# A nanobody against the toxin RelE

An arginine near the N-terminus of RelE, a bacterial addiction module toxin, lies at the centre of this binding site, where a nanobody's framework, CDR2 and CDR3 all meet it. The structures and outcomes described here are computed predictions, plausible but unconfirmed by measurement.

Target sequence: MSYRIAFSRISLSHLQAFTARDQKIIRDALIEQLSYEPTVPTRNRKEMRPNLLAVWELRIGEFRVYYDVEEEELIVDIRAIGIKEGNQVRIGGEIVEL

Starting nanobody: EVQLVESGGGLVQPGGSLRLSCAASGFNISDYNAIGWVRRAPGKGEELVAYYNFILDSTWYADSVKGRFTISADISKNTAYLQMNSLRVEDTAVYYCARDEDGSFRDLAYSYWGQGTLVTVSS

Folding the sequences together gives this model.
């Protein structure tokens, strides 16, 4: 059973701020990596320490996607999308400490 | 002013095909995150059948219809379609077009639905 992937207005705005090429890279990876078993850790999916942003992080090259999973409904909620810059992640123009 | 008008329902034999259409007016279908189809069979609750996700440029299908149904959208005609092949008696239902703001159809009660079109599959 595949998971449905949902965006908020905020996380959609994060996606839309990237170039068309980068948006396609991100979209393709979200479909590939989060449609099935989004809570099974892999090299690119990890559970984060407690924080105010999300339970899970997906790595897509330099991009970082923060998401929560509603297991009962089979829904992946995309909370934020950022880009790694050194040891930090930029989300929506802001450096975020995780 | 906002309308979703379904058409293409009818009586068909098992193994047959139908194509449903959903013409939208009062809004552009691409302005919402998803457009899709929900069905309601007699004595059963609602079942999300398929939808097109405009954010991901992707489709989603319920397991009960995978491989048999195909959803598409034509933005220039402001219309979504459901091609239904290899129909079974169990596919008999009223089919509703619906739009969804967050792209997941997580709560069908909060989605906007059309009036529905009846599909009857029987010998």
């Amino acid at each position: 059973m595949s998971y449905r992937i949902a965006f908020s207005r905020i996380s959609l705005s994060h996606l839309q701020a990237f170039t068309a090429r980068d948006q396609k890279i991100i979209r393709d990876a979200l479909i590939e990596q989060l449609s099935y078993e989004p809570t099974v850790p892999t090299r690119n999916r990890k559970e984060m320490r407690p924080n105010l942003l999300a339970v899970w992080e997906l790595r897509i090259g330099e991009f970082r996607v923060y998401y929560d999973v509603e297991e009962e409904e089979l829904i992946v909620d995309i909370r934020a999308i950022g880009i790694k810059e050194g040891n930090q992640v930029r989300i929506g123009g802001e450096i975020v400490e995780l | 002013e906002v309308q979703l008008v379904e058409s293409g329902g009818g009586l068909v034999q098992p193994g047959g095909s139908l194509r449903l259409s959903c013409a939208a007016s009062g809004f552009n279908i691409s302005d919402y995150n998803a457009i899709g189809w929900v069905r309601r069979a007699p004595g059963k609750g609602e079942e999300l059948v398929a939808y097109y996700n405009f954010i991901l440029d992707s489709t989603w299908y319920a397991d009960s219809v995978k491989g048999r149904f195909t959803i598409s959208a034509d933005i220039s005609k402001n219309t979504a379609y459901l091609q239904m092949n290899s129909l079974r008696v169990e596919d008999t239902a009223v089919y509703y077009c619906a739009r969804d703001e967050d792209g997941s159809f997580r709560d069908l009660a909060y989605s906007y639905w059309g009036q529905g079109t009846l599909v009857t599959v029987s010998s």

Numbering is sequential along each chain, with no antibody scheme. The arginine is target Arg4, and binder Leu48, Tyr51 and Trp60 rest against it. It belongs to a strand that leads to target Phe7, with helices on one side and further strands on the other. All mutations are in the binder, and each variant is built on and compared with the running best, initially the starting nanobody.

## The CDR2 tip and the CDR3 arginine

What does I55W/S58Y do by placing two aromatic rings in CDR2? It scores far below the starting nanobody. Binder Ile55 originally sits against target Phe7 and Leu12, while binder Ser58 just grazes target Ile31. The variant cannot be placed reliably on the target. The rings may crowd this surface, but neither mutation can be blamed individually.

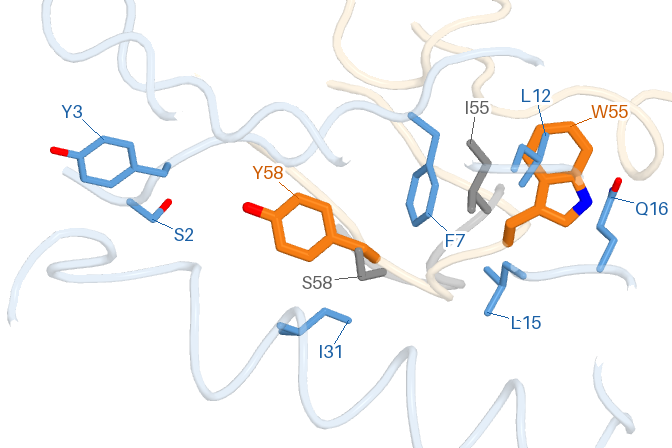
I55W/S58Y is shown with old side chains in gray, new ones in orange and target residues, including Phe7, Leu12 and Ile31, in blue. Only one of the repeated predictions is pictured each time, with dashes for its possible hydrogen bonds; the description keeps to bonds found in a majority of the models.

How does R106M fare in CDR3? Predicted affinity decreases sharply. Binder Arg106 forms salt bridges with target Glu70 and Asp77 and lies against target Ile75, all strand residues. Methionine is long and flexible but uncharged, and no dependable binding arrangement emerges, which suggests that the charge matters.

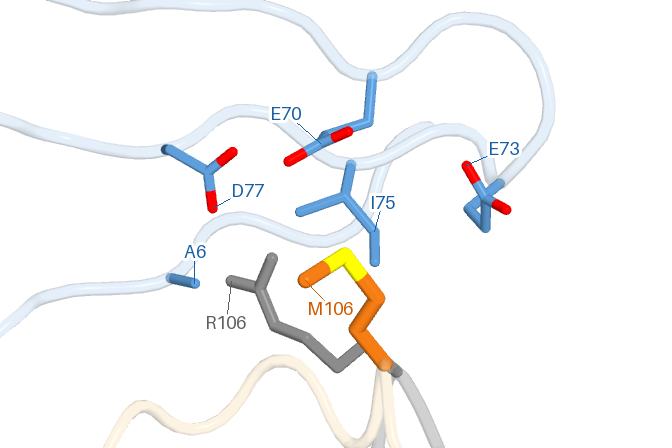
R106M appears with target Glu70, Ile75 and Asp77.

What about a branched side chain there, with R106L? This variant also underperforms badly in silico, and its position on the target is uncertain. Leucine could in principle suit the hydrophobic target Ile75, but it has nothing to offer the neighbouring carboxylates.

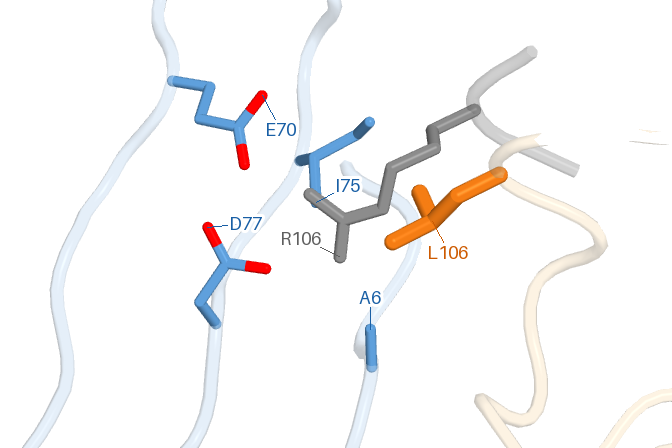
R106L is drawn with target Ala6, Glu70, Ile75 and Asp77.

What happens with I55V/R106F? The modelled interaction gets much weaker, again without a trustworthy structure. Valine trims a carbon from the side chain facing target Phe7 and Leu12, and phenylalanine cannot form salt bridges. The single mutations at binder position 106 suggest that losing the arginine is enough to explain the drop.

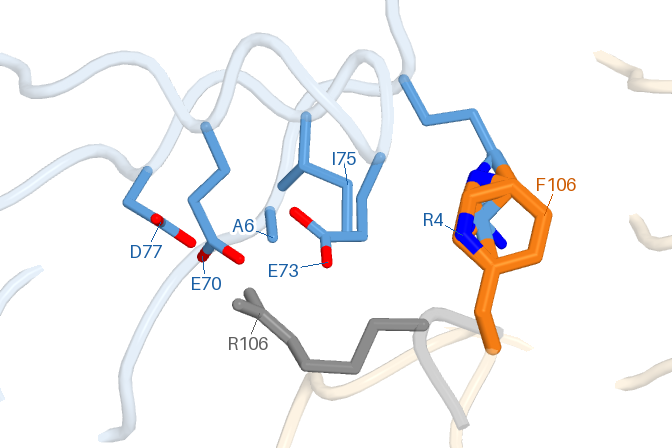
R106F is shown with target Arg4, Glu70, Ile75 and Asp77.

## CDR3 along the target's strands

How does S104A/Y110S, a pair of CDR3 mutations, compare? It outperforms the starting nanobody in silico and becomes the running best. Binder Ala104 keeps the serine's backbone hydrogen bond to target Arg4, while its packing shifts from target Ile75 to Ala6, a plausible partner for a methyl group. Binder position 110 makes no consistent contact as either residue. This variant alone cannot apportion the gain.

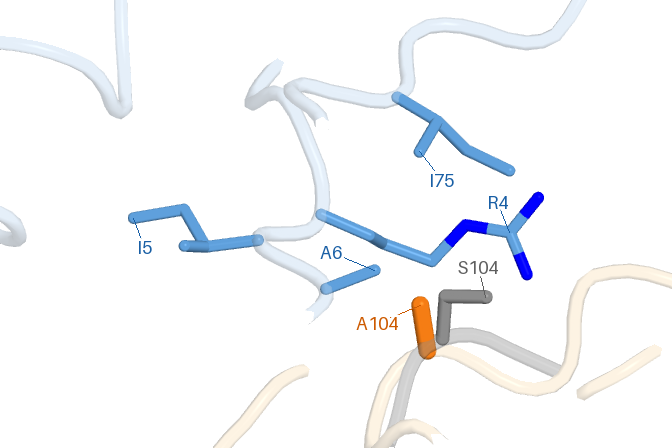
S104A appears beside target Arg4, Ile5, Ala6 and Ile75.

What follows when D102V/R106M removes two charges from CDR3? The pair is predicted to be severely damaging. Binder Asp102 rests on target Ala6 and shares a backbone-to-backbone hydrogen bond with target Phe7, whereas valine holds no lasting contact. Binder Met106 only brushes the surface, and the salt bridges to target Glu70 and Asp77 vanish. The loop appears to lose its hold at both positions.

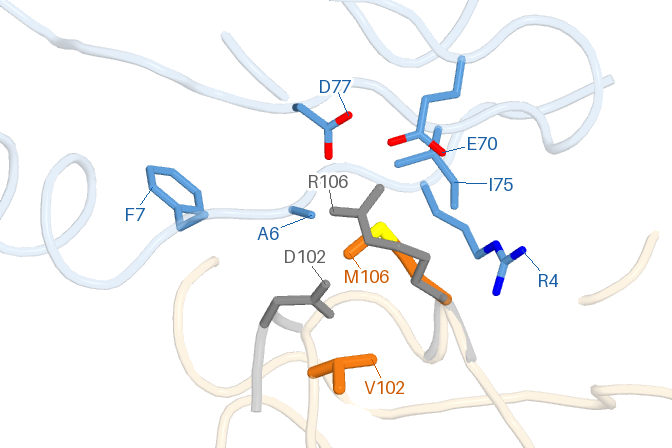
D102V/R106M is drawn with target Ala6, Phe7, Glu70 and Asp77.

Where does Y51E/R106F land? It scores below the running best. In CDR2, binder Glu51 keeps the tyrosine's packing against target Arg4 and adds a salt bridge to it, but binder Phe106 disengages from the target.

The interface also rearranges. Binder Asp102 and Ala104 lose their backbone hydrogen bonds, while binder Asn33, Trp60 and Gly103 gain hydrogen bonds to target Phe7, Ser2 and Arg4, respectively. These additions apparently do not make up for the losses.

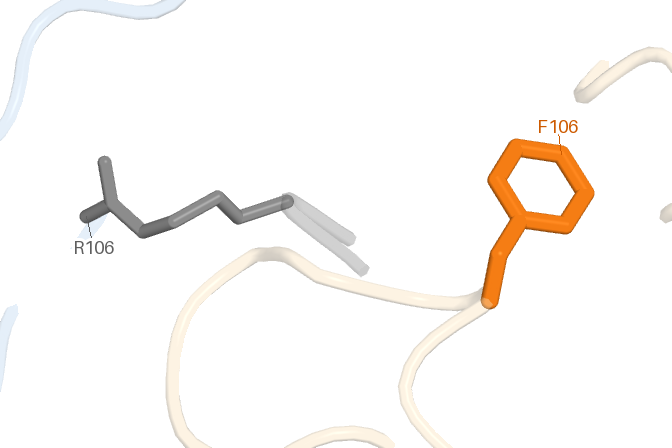
R106F is shown with the old binder laid onto the new pose and no target residue close enough to draw.

What does A104S do by restoring the serine while binder Ser110 stays? Predicted affinity decreases. Both residues make the backbone hydrogen bond to target Arg4 and lie against target Ala6, so the contacts do not explain why alanine is preferred in this setting.

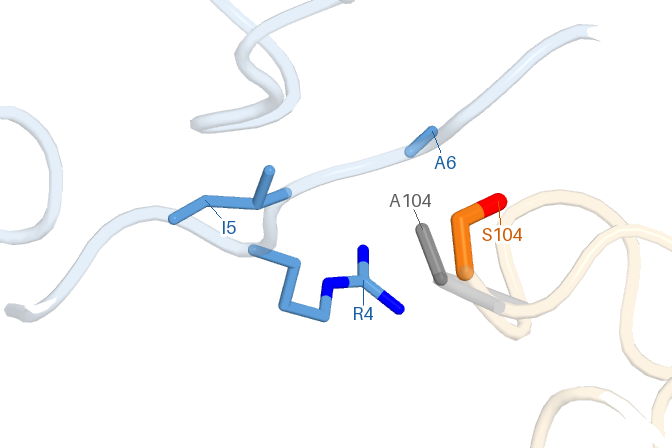
A104S appears with target Arg4, Ile5 and Ala6.

And a much larger residue, with A104Y? It underperforms the running best in silico. The tyrosine retains the contacts with target Arg4 and Ala6 and reaches target Phe7. However, binder Asp102 loses its backbone bond to that phenylalanine, and binder Leu48 leaves target Arg4. Accommodating the ring may shift the nanobody enough to cost more than the new contact provides.

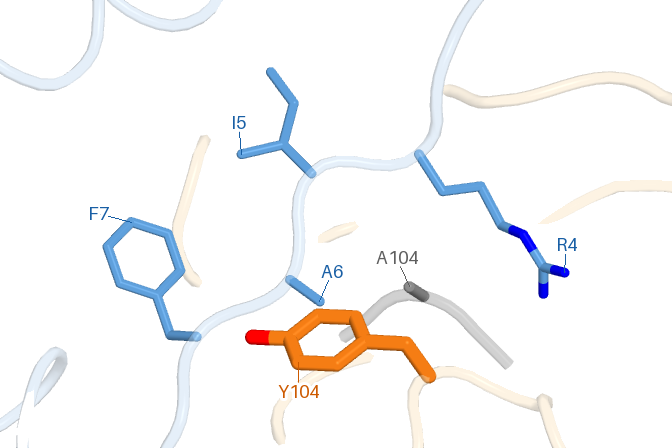
A104Y is drawn with target Arg4, Ile5, Ala6 and Phe7.

## Around target Phe7 and the helices

How does I55V/D102R perform? It is predicted to be tolerated, scoring about level with the running best, and is not carried forward. Binder Val55 covers target Phe7 and Leu12 as isoleucine does. Binder Arg102 gives up the aspartate's contacts with target Ala6 and Phe7, so either these are dispensable here or the valine offsets their loss.

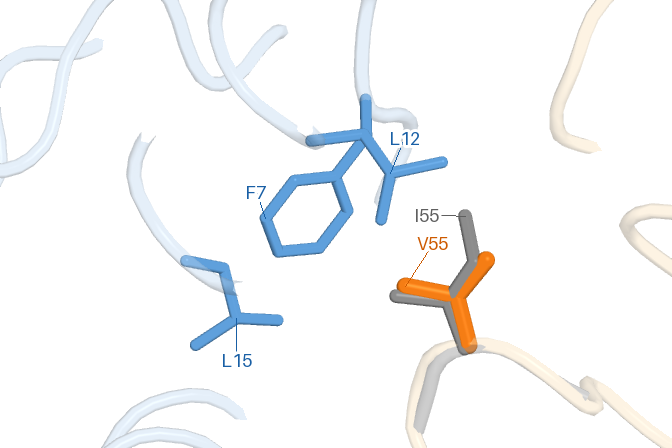
I55V is shown with target Phe7, Leu12 and Leu15.

What does I55L, an exchange of isomers, change? The modelled interaction gets far weaker. Leucine still touches target Phe7 and Leu12, and its backbone gains a hydrogen bond to target Arg27, so the contacts leave the drop unexplained. Isoleucine and valine both branch at the beta carbon, and that shape may suit this part of CDR2.

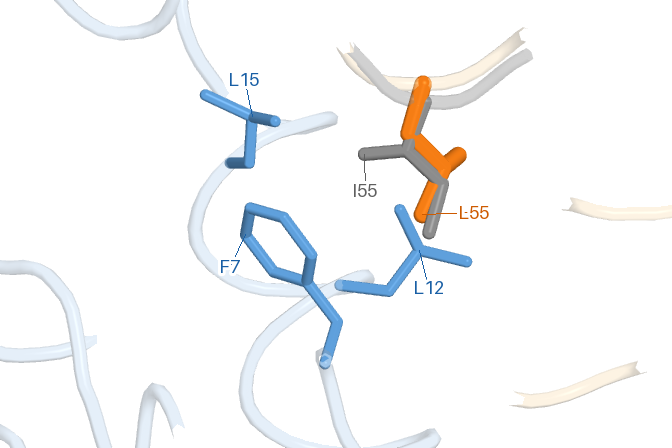
I55L appears with target Phe7, Leu12 and Leu15.

What comes of adding two arginines with S58R/D102R? Predicted affinity decreases steeply. Binder Arg58 packs against target Ile31, which serine only skims, and forms a salt bridge with target Asp28. Binder Tyr32 also gains contacts with target Gln16 and Gln23.

Binder Arg102 keeps the backbone bond to target Phe7 but now lies on target Ser8, close to the positive charge of target Arg9. Repulsion there, or bulk at binder position 58, could outweigh the additions. D102R is tolerated alongside I55V, which casts some suspicion on S58R or on the combination.

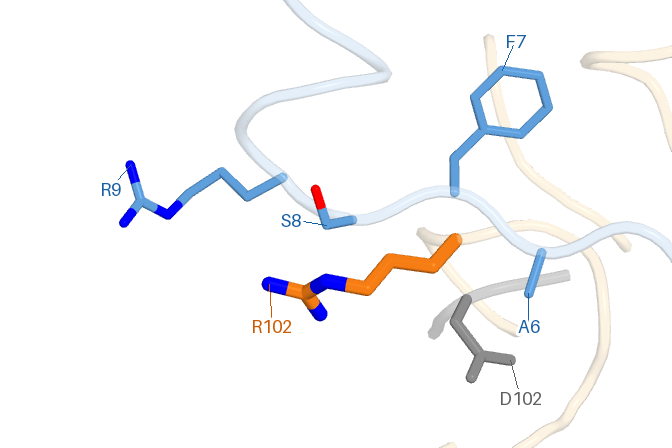
D102R is drawn with target Ala6, Phe7, Ser8 and Arg9.

How does N53H fare in CDR2? It is predicted to be advantageous and joins the running best. Binder Asn53 hardly reaches target Ile5, whereas histidine hydrogen-bonds to that residue's backbone and leans on target Phe7. An imidazole offers both a polar nitrogen and a flat face, which probably suits exposed backbone beside an aromatic ring. Elsewhere, binder Asn33 gains a hydrogen bond to the backbone of target Phe7, and binder Ala104 meets target Ile75.

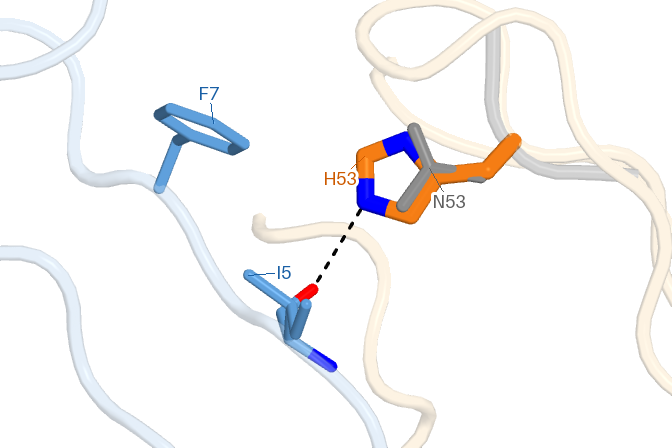
N53H is shown with target Ile5 and Phe7.

What does one extra methyl group do in S58T? The variant scores far below the running best. Threonine turns the serine's glancing touch on target Ile31 into packing, but over in CDR3, binder Asp102 loses its contacts with target Ala6 and Phe7. Every tested enlargement of binder Ser58 accompanies a large drop, so extra bulk here may disturb how the nanobody sits.

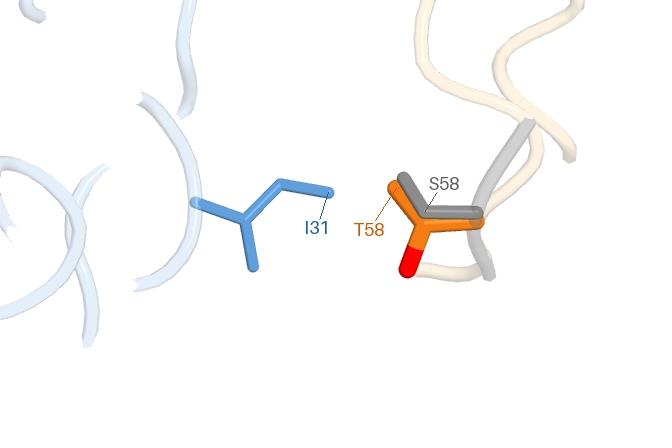
S58T appears beside target Ile31.

## The loops flanking the first target strand

What is the effect of D102M on its own? It is predicted to be highly damaging. Methionine removes a negative charge near target Asp77, but keeps neither the packing on target Ala6 nor the backbone bond to target Phe7. Binder Ala104 shifts its packing from target Ala6 to Arg4, and binder Leu48 loses contact with that arginine. Since I55V/D102R loses the same contacts at position 102 without penalty, the wider rearrangement may be what matters.

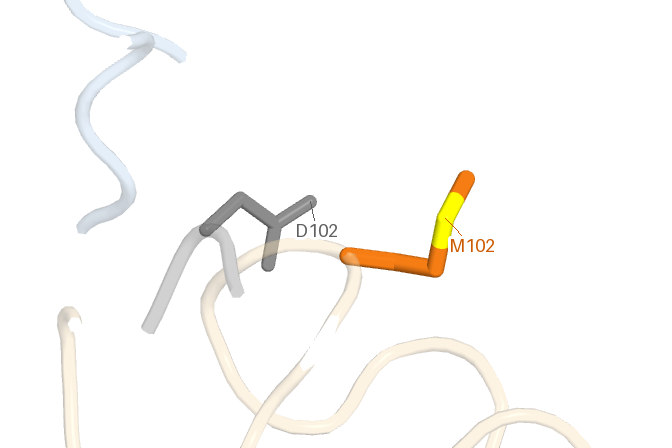
D102M is shown with the old binder overlaid on the new pose, with no target residue near enough to draw.

How does N33V/A104S, spanning CDR1 and CDR3, compare? The modelled interaction gets stronger, and both mutations are carried forward. Binder Val33 gives up the asparagine's hydrogen bond to target Phe7 and has no stable contact. Binder Ser104 keeps the contacts with target Arg4 and Ile75 but leaves Ala6.

The new contacts lie at the target's N-terminus, where binder Trp60 hydrogen-bonds to target Ser2 and binder Asp63 rests on target Met1. Because A104S alone is unfavourable in an earlier background, the valine may help indirectly, although no variant isolates it.

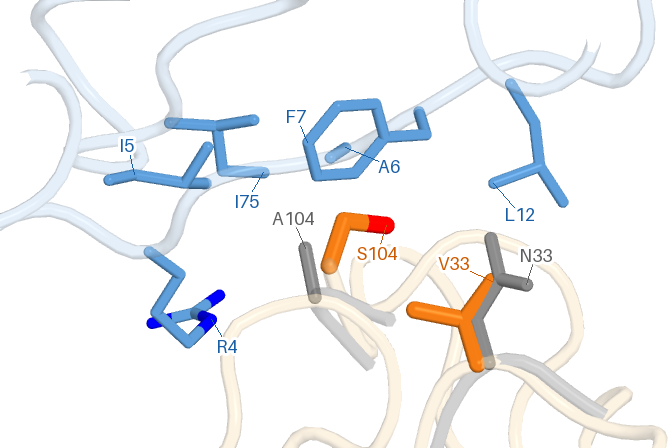
N33V/A104S is drawn with target Arg4, Ala6, Phe7 and Ile75.

What does I55F/D102I bring? It underperforms heavily in silico. Binder Phe55 extends the packing from target Phe7 and Leu12 to Leu15, but lacks the backbone hydrogen bond to target Arg27 that isoleucine makes in the running best. Binder Ile102 keeps the backbone bond to target Phe7 and leaves Ala6. The hydrogen bonds to target Ser2 and the contact with Met1 also disappear. Either the larger ring or the hydrophobic residue in CDR3 could be responsible.

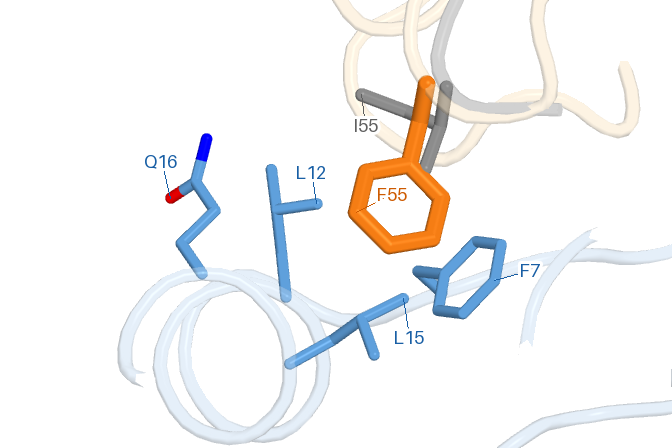
I55F appears with target Phe7, Leu12, Leu15 and Gln16.

And smaller residues at the same positions, with I55V/D102S? Predicted affinity is essentially unchanged, and the running best stays. Binder Val55 still covers target Phe7 and Leu12, without the bond to target Arg27. Binder Ser102 retains the backbone bond to target Phe7 while shedding both the packing on target Ala6 and the like charge near target Asp77. Small gains and losses may cancel.

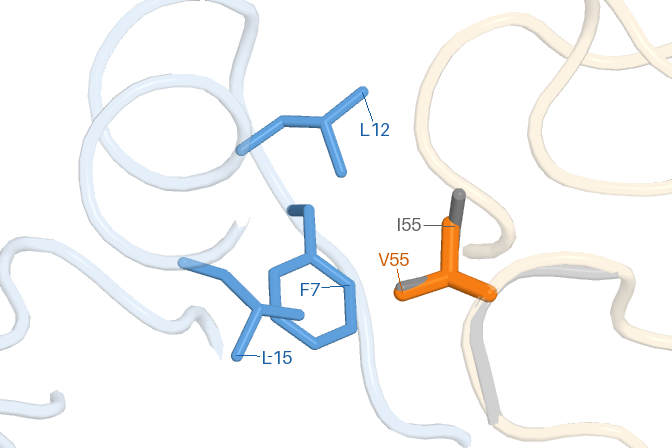
I55V is drawn beside target Phe7, Leu12 and Leu15.

## The whole interface

The best design overall carries N33V/N53H/Y110S, with binder position 104 back at serine. It scores far above the starting nanobody, and its interface is predicted with confidence.

Final nanobody: EVQLVESGGGLVQPGGSLRLSCAASGFNISDYVAIGWVRRAPGKGEELVAYYHFILDSTWYADSVKGRFTISADISKNTAYLQMNSLRVEDTAVYYCARDEDGSFRDLASSYWGQGTLVTVSS

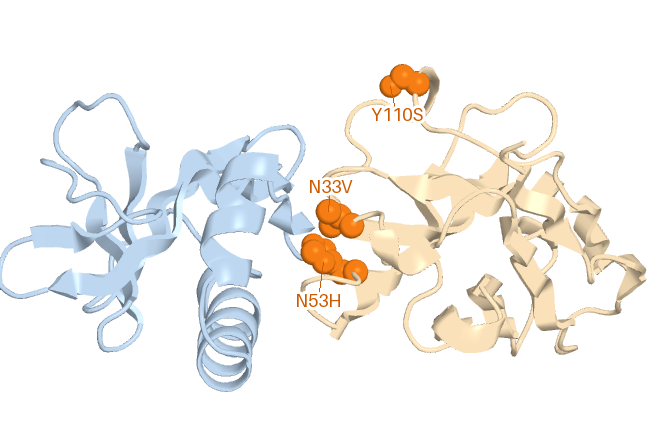
The final complex shows the target in pale blue and the binder in pale orange, with side chains that differ from the start as orange spheres.

The predictions favor an arginine at binder position 106, lying across target Ile75 to pair with Glu70 and Asp77. Along the first target strand, they favor histidine at binder position 53, bonding to the backbone of target Ile5 while touching Phe7. Binder position 104 suits a small residue whose backbone bonds to target Arg4, with alanine and serine each appearing in an improved design. Aspartate remains at binder position 102, where serine and arginine are tolerated in company with I55V.

On the helical side, the predictions favor isoleucine at binder position 55, with valine tolerated in some pairs, and a small serine at position 58. Binder Leu56 sits among target Ile5, Phe7, Arg27, Leu30 and Ile31, while binder Leu48, Tyr51 and Trp60 surround target Arg4, though none of these is tested alone.

The changes to avoid, as modelled, are hydrophobic replacements at binder positions 102 and 106, leucine or aromatic rings at 55, and added bulk at 58 or a ring at 104. Several of these gain a local contact while the interface loses others, so each is best judged by its predicted effect on the whole complex.